# Editing a minibinder against a bacterial GntR family regulator

Our target is a bacterial transcriptional regulator of the GntR family.

Target sequence: LYTMQTLSIIEGAATALSAPLIGPADVARARAVNAEMRDCLTHFDPVRFTQLNQDFHSVLFEHCPNPHILDLVHRGWNRLASLRSSTFRFAPGRAHESVDEHEELLQLIESGAGADEIERAA

Starting binder: SSHNFYEYLDELGKRLSKVLKKARKEGMSEEEIKKALAKAFNEFTGDEVDSAQSDVLGRYALRLAELNQ

Co-folded model of the target and the binder:
């Protein structure tokens, strides 16, 4: 059983399915959350950062047409939040990388990138 | 509960892995394999098969199946 890897794959699917339905207002909202994540790096709180990361991806998943994939994502988040916060606590460079990766993902979505390119970025 | 969720994910992975093994044994093309996996995923989750989503879902279901090989 590879719970973290399984959830990561499911999150990627949610993003890829949602991406063709994401509009400019959604991108603006996600970018605002990512700016808040970047500000969080100054006085780093791994728990708050984890919640912001979930908020960022929630904006991107909003249009996923598969409600069961979204249910799996949310159930996994509820169970793994402490582990993810701990990961950021003990590897804060990952938090910095995540913020940059989020901006790259948004640029791919804005450019109309295909599901394969979004999968790699997500 | 957490216990039921982890069992659900485990059963999904095992179901997809069985589908993949059978499809490869039968010599199915990669496109046919992805469609079979997307269908199995949708059947497991109780969703209707949607051909517009089939390629994306099939690629991710393949990754899940391979993880559980």

Every structure and outcome here is a computer's prediction, and none is a laboratory measurement.

## Trial 1: F5E

Taken alone, F5E is predicted to bind less tightly than the starting binder, our first working design. In the binder's first helix, F5 rests against the target's L72, R75, G76 and R79. Glutamate keeps only R75. A negative charge might look attractive near arginines, but a broad nonpolar ring seems to serve this patch better. We keep F5.

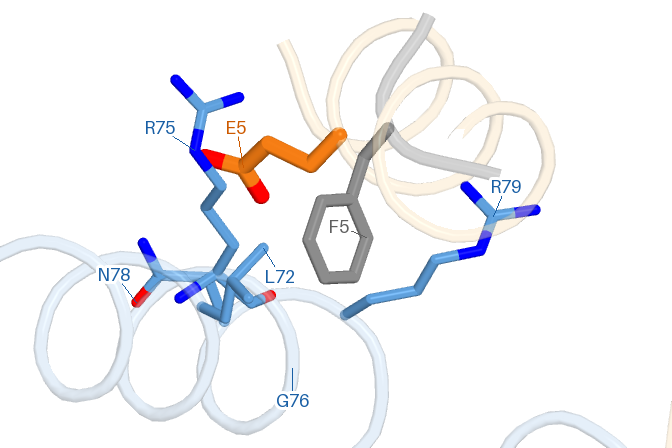
F5E near the target's L72, R75, G76 and R79, with the old side chain gray, the new one orange and target residues blue. Dashes in these pictures mark polar contacts in a single prediction; the text follows the consensus of the predictions, so the two can differ.

## Trial 2: L64M

According to the prediction, L64M binds far worse than the working design. From the binder's third helix, L64 touches the target's T6 and I9. Methionine trades T6 for the target's I10. Both side chains are hydrophobic, so shape is the likely issue, though this small shift hardly explains so large a loss. Leucine stays.

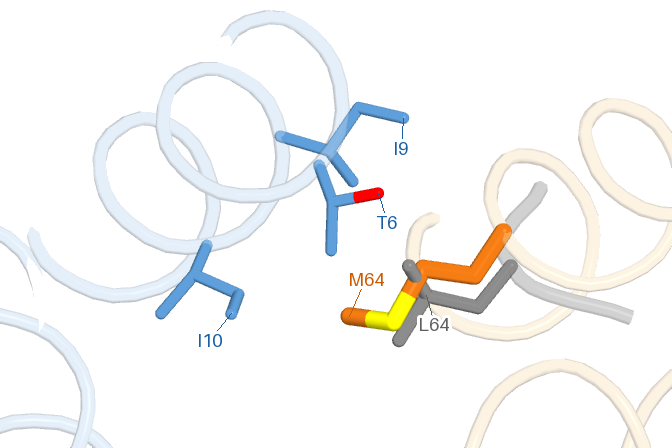
L64M beside the target's T6, I9 and I10.

## Trial 3: L9D

What happens to predicted binding with L9D is that it drops steeply. The binder's L9, in the first helix, meets the target's T6. With aspartate, the complex cannot be modelled reliably, so we have no new contacts to read. Burying a charge here is probably costly, and we discard the edit.

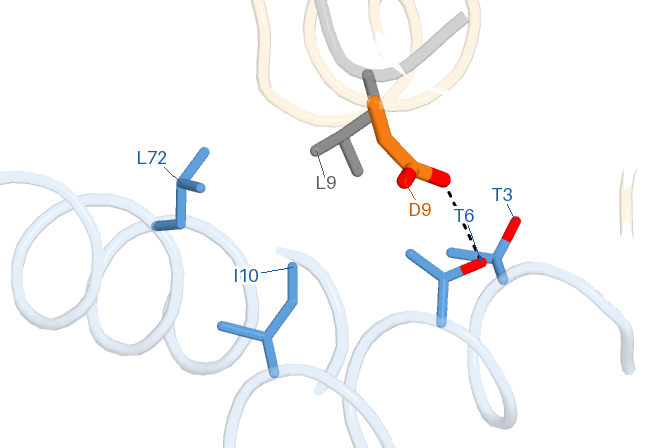
L9D with the target's T3, T6, I10 and L72.

## Trial 4: Y60R

With the working design as the baseline, Y60R sharply lowers predicted affinity. In the third helix, Y60 lies across the target's I9, G12, A13, A16 and E119, and hydrogen bonds to the backbone of G12. Arginine yields no trustworthy placement. Presumably its flexible, charged chain cannot replace a ring on this largely nonpolar surface. We set it aside.

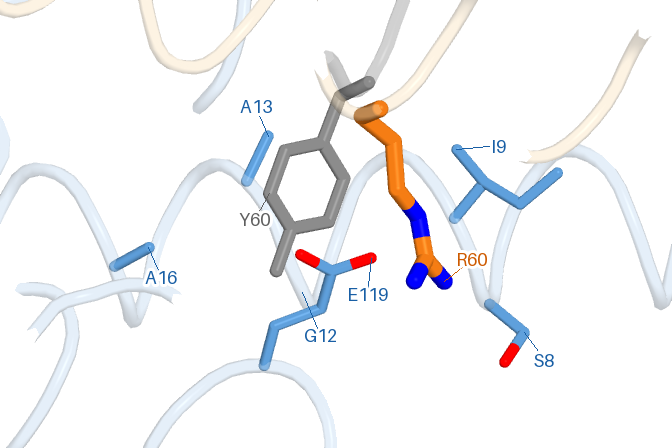
Y60R, laid onto the earlier design's pose, near the target's I9, G12, A13, A16 and E119.

## Trial 5: L67F

For L67F, the prediction is a large loss of affinity. Near the end of the third helix, L67 sits against the target's Y2 and Q5. With phenylalanine, the binder's position becomes uncertain. The ring may be too bulky or rigid for this spot, so L67 remains.

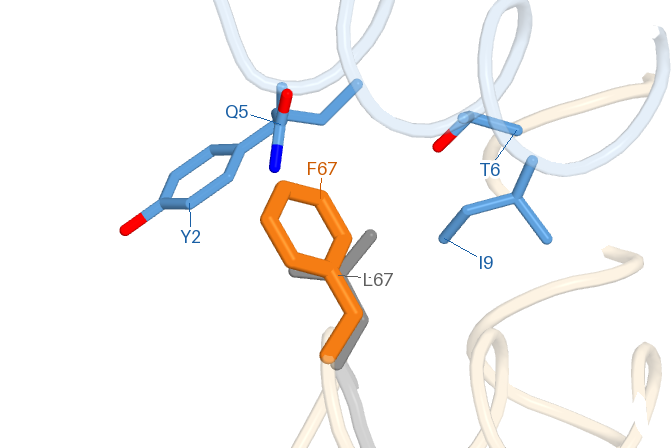
L67F beside the target's Y2, Q5, T6 and I9.

## Trial 6: S1A, R63Y and L64I

Together, S1A, R63Y and L64I are expected to make a looser binder than the working design. At the binder's tip, position 1 loses its backbone hydrogen bond to the target's R79. In the third helix, Y63 replaces a salt bridge to the target's E119 with a hydrogen bond, while I64 keeps leucine's partners. The missing charge pair is a plausible cause, but we cannot separate the edits. None goes forward.

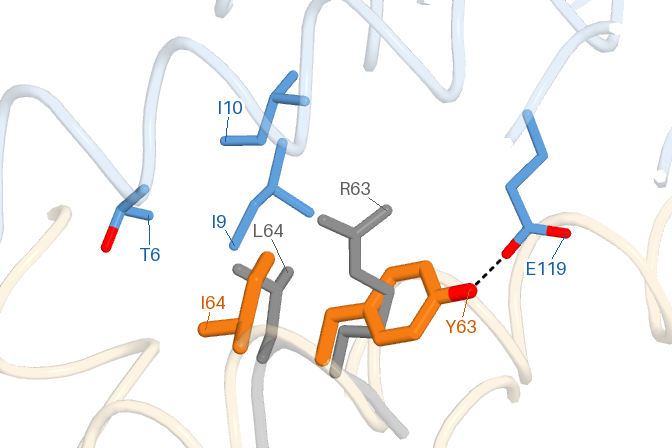
L64I and R63Y with the target's T6, I9, I10 and E119.

## Trial 7: L9I

On its own, L9I is predicted to bind more tightly than the working design. Isoleucine touches the target's T6, just as leucine does. Elsewhere, the binder's Y6 reaches the target's L80, its L57 reaches I69, and its Q53 hydrogen bonds to N66, while F5 lets go of the target's L72. Perhaps branching closer to the backbone helps the helices settle differently. This becomes our working design.

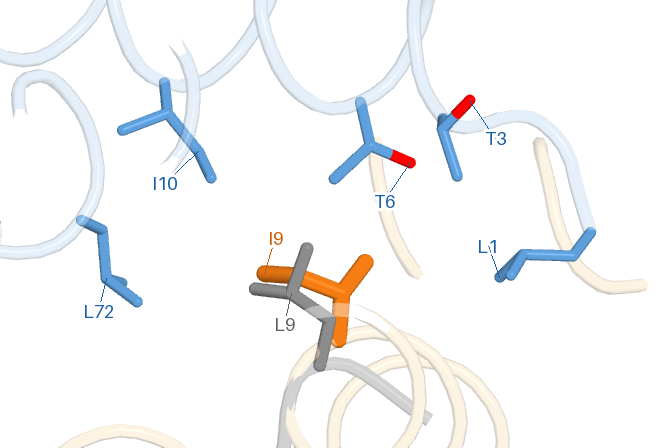
L9I among the target's T3, T6, I10 and L72.

## Trial 8: Y8L, M28K and Y60F

According to the prediction, Y8L, M28K and Y60F together bind better than the working design. In the first helix, position 8 switches from the target's L72 to R75. Position 28, in a loop, has no lasting target contact before or after.

At position 60, removing the hydroxyl removes the hydrogen bond to the target's G12. The ring keeps the target's I9 and A13, leaves A16 and E119, and picks up I10 and I69. Those nonpolar partners should suit phenylalanine, although we cannot credit any single edit. All three go forward.

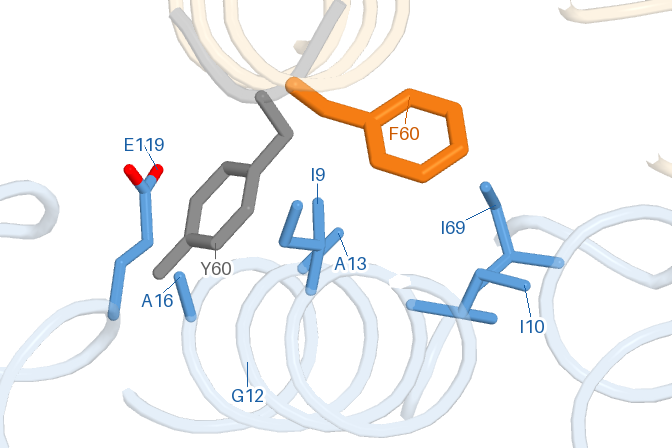
Y60F with the target's I9, I10, G12, A13, A16, I69 and E119.

## Trial 9: A38L

With A38L, predicted binding goes up. Yet this position in the binder's second helix has no persistent contact with the target as either residue, and the binder's nearby F41 actually loses the target's I69 and L72. The contacts do not explain the gain. Leucine might support the binder's own fold, but that is a guess. A38L joins the working design.

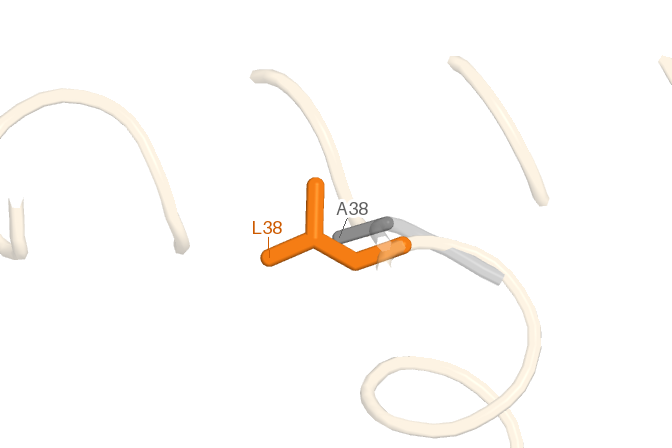
A38L, with no target residue close enough to be drawn.

## Trial 10: N4Q

Against the working design, N4Q keeps predicted affinity near baseline. In the binder's opening loop, N4 leans on the target's R79, whereas the longer glutamine hydrogen bonds to R75. Trading one arginine for another appears to be an even exchange, and we stay with N4.

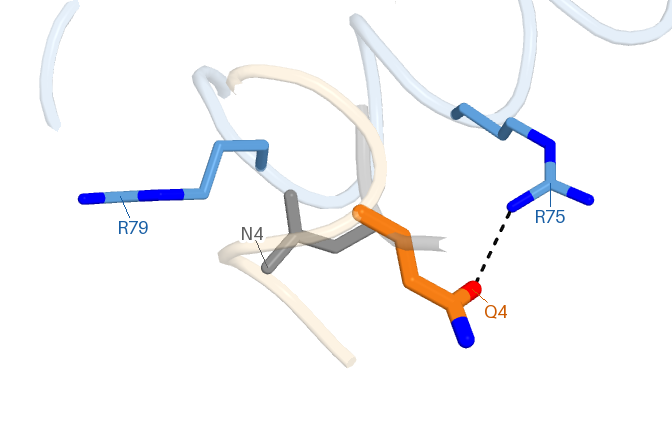
N4Q near the target's R75 and R79.

## Trial 11: V49F, F60L and L67Y

The combination of V49F, F60L and L67Y brings a large predicted loss of affinity. In a binder loop, V49 only grazes the target's N66, while F49 contacts both N66 and H68. But L60 loses the target's I69, Y67 loses the target's T6, and the binder's R63 loses its salt bridges to D116 and E119. A ring at 67 recalls trial 5, though a smaller side chain at 60 could also be responsible. We adopt none of them.

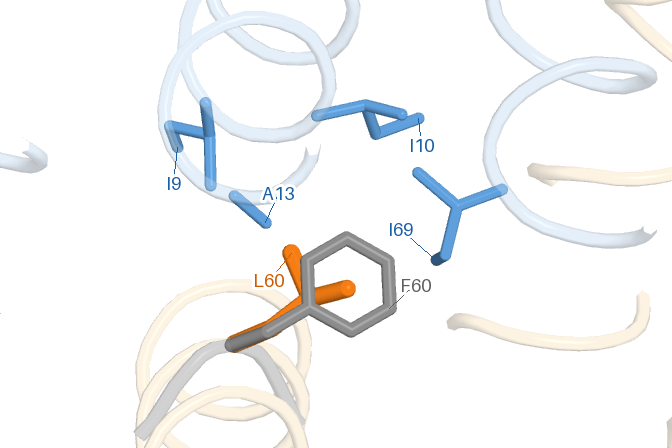
F60L beside the target's I9, I10, A13 and I69.

## Trial 12: Q53H, R59L and F60S

Q53H, R59L and F60S are expected to make a far looser binder than the working design. All sit in the third helix. H53 gives up glutamine's contacts with the target's L17, P65 and N66. L59 still touches the target's D116 but cannot form arginine's salt bridges to D116 and E119. S60 exchanges the ring's hydrophobic contacts for a hydrogen bond to E119. Any of these could hurt, and all are dropped.

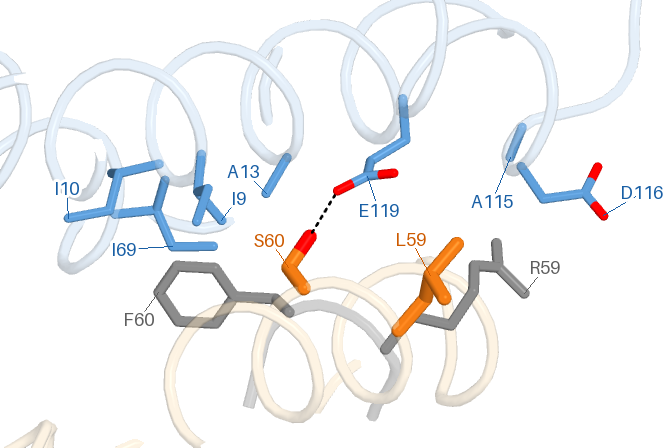
F60S and R59L with the target's I9, I10, A13, I69, D116 and E119.

## Trial 13: V56G

Taken alone, V56G is predicted to bind far less tightly than the working design. From the third helix, V56 covers the target's A13, A16 and L17. Glycine loses these and merely brushes the target's E119. It probably leaves a hydrophobic gap, and may also loosen the helix, since glycine makes a backbone more flexible. We keep valine.

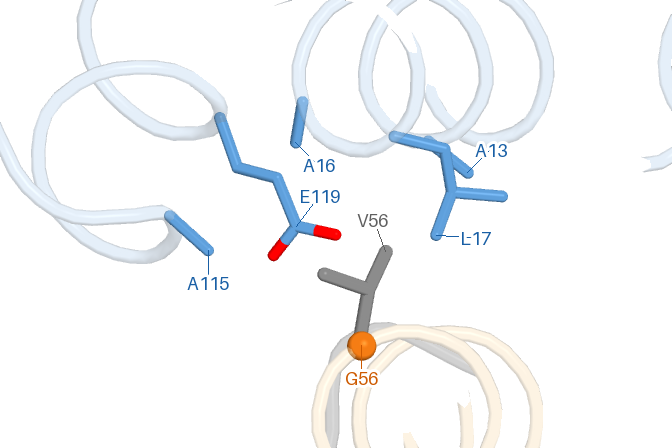
V56G near the target's A13, A16, L17 and E119.

## Trial 14: S1H, R63L and L64M

According to the prediction, S1H, R63L and L64M together bind worse than the working design. Position 1 now has no stable target contact as either residue. L63 keeps the target's I9 but loses the salt bridges to D116 and E119, along with a potentially repulsive approach to the target's R120. M64 retains leucine's partners. Lost charge pairing could matter, but L64M fares badly alone in trial 2, so we cannot single out R63L. The working design stands.

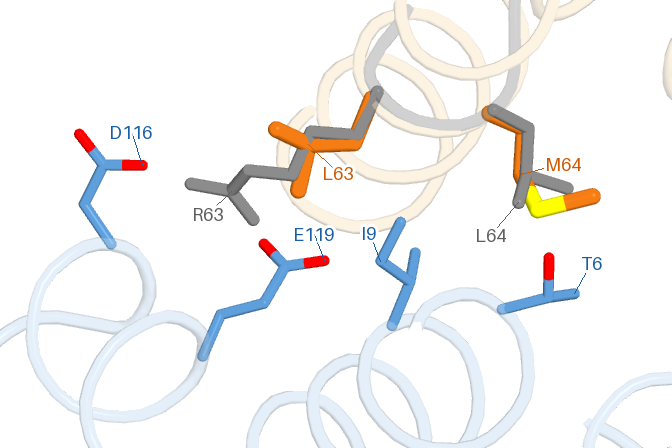
R63L and L64M with the target's T6, I9, D116 and E119.

## Trial 15: I9V

With I9V in the binder, predicted binding stays about where it is. The binder's I9 now touches the target's T3 and T6, and valine keeps only T6. Valine shares isoleucine's branching near the backbone, which may matter more than the extra reach. With no clear gain, we retain isoleucine.

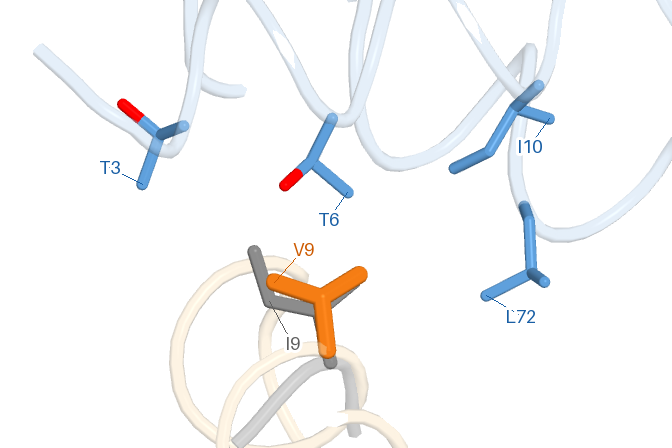
I9V among the target's T3, T6, I10 and L72.

## Trial 16: I9F

With the working design as the baseline, the binder's I9F greatly lowers predicted affinity. The ring leaves the target's T3, keeps T6, and adds I10 and L72. Meanwhile, the binder's F5 loses the target's I10, and its L64 loses the target's I9. The bulky ring seems to make its new contacts at its neighbors' expense. Isoleucine stays.

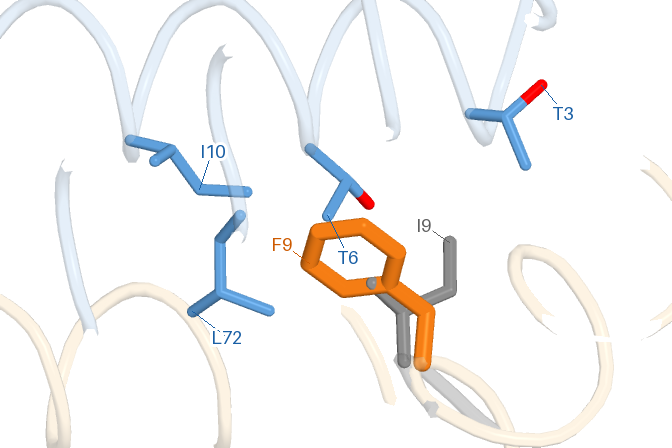
I9F with the target's T3, T6, I10 and L72.

## Trial 17: F5Y, L8Y and L57I

For F5Y, L8Y and L57I together, the prediction is a loss of affinity. The binder's F5 now spans the target's L7, I10, R75, G76, R79 and L80, while Y5 keeps only R75. Y8 returns from the target's R75 to L72, and I57, in the third helix, keeps the target's I69. A polar hydroxyl may fit poorly at position 5, but the edits are not tested separately. We leave them behind.

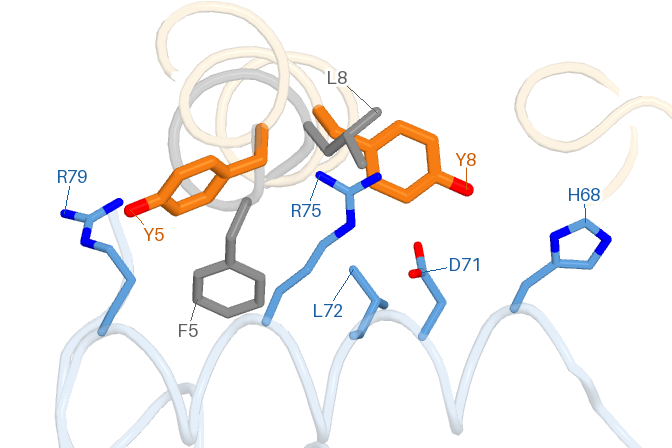
F5Y and L8Y, with the old binder laid onto the new pose, near the target's H68, L72, R75 and R79.

## The final design

The best design overall comes from trial 9 and carries Y8L, L9I, M28K, A38L and Y60F. It is predicted to bind far better than the start, with a confidently modelled interface.

Final binder: SSHNFYELIDELGKRLSKVLKKARKEGKSEEEIKKALLKAFNEFTGDEVDSAQSDVLGRFALRLAELNQ

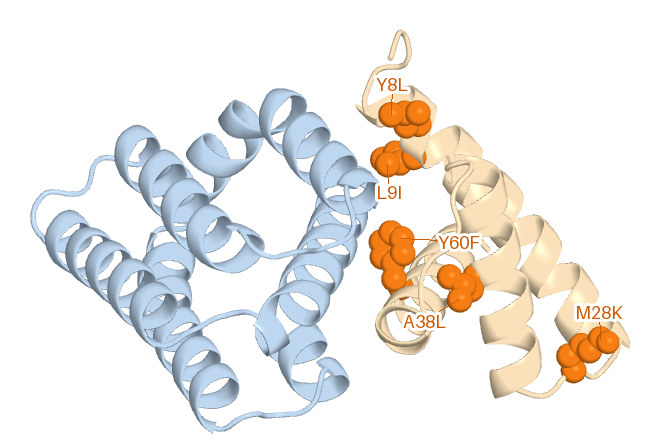
The whole final complex, with the target pale blue, the binder pale orange and side chains that differ from the start as orange spheres.

## What this target wants

The predictions favor a hydrophobic face built from the binder's first and third helices. In the first, they favor phenylalanine at 5, against the target's surface around R75 to L80, and isoleucine or valine at 9, against its T6. In the third, they favor valine at 56 over the target's A13, A16 and L17, an aromatic ring at 60 over its I9 and A13, and leucines at 64 and 67 along its first helix.

Around that face, the preferred designs keep the binder's R59 and R63 paired with the target's D116 and E119, and its Q53 bonded to N66, though these positions change only alongside others. Leucine at 38 is also favored, for reasons the interface does not reveal.

The predictions warn against the charged replacements tried at binder positions 5, 9 and 60, rings at 9 and 67, glycine at 56 and methionine at 64. Even among hydrophobic side chains, this target appears to be selective about shape.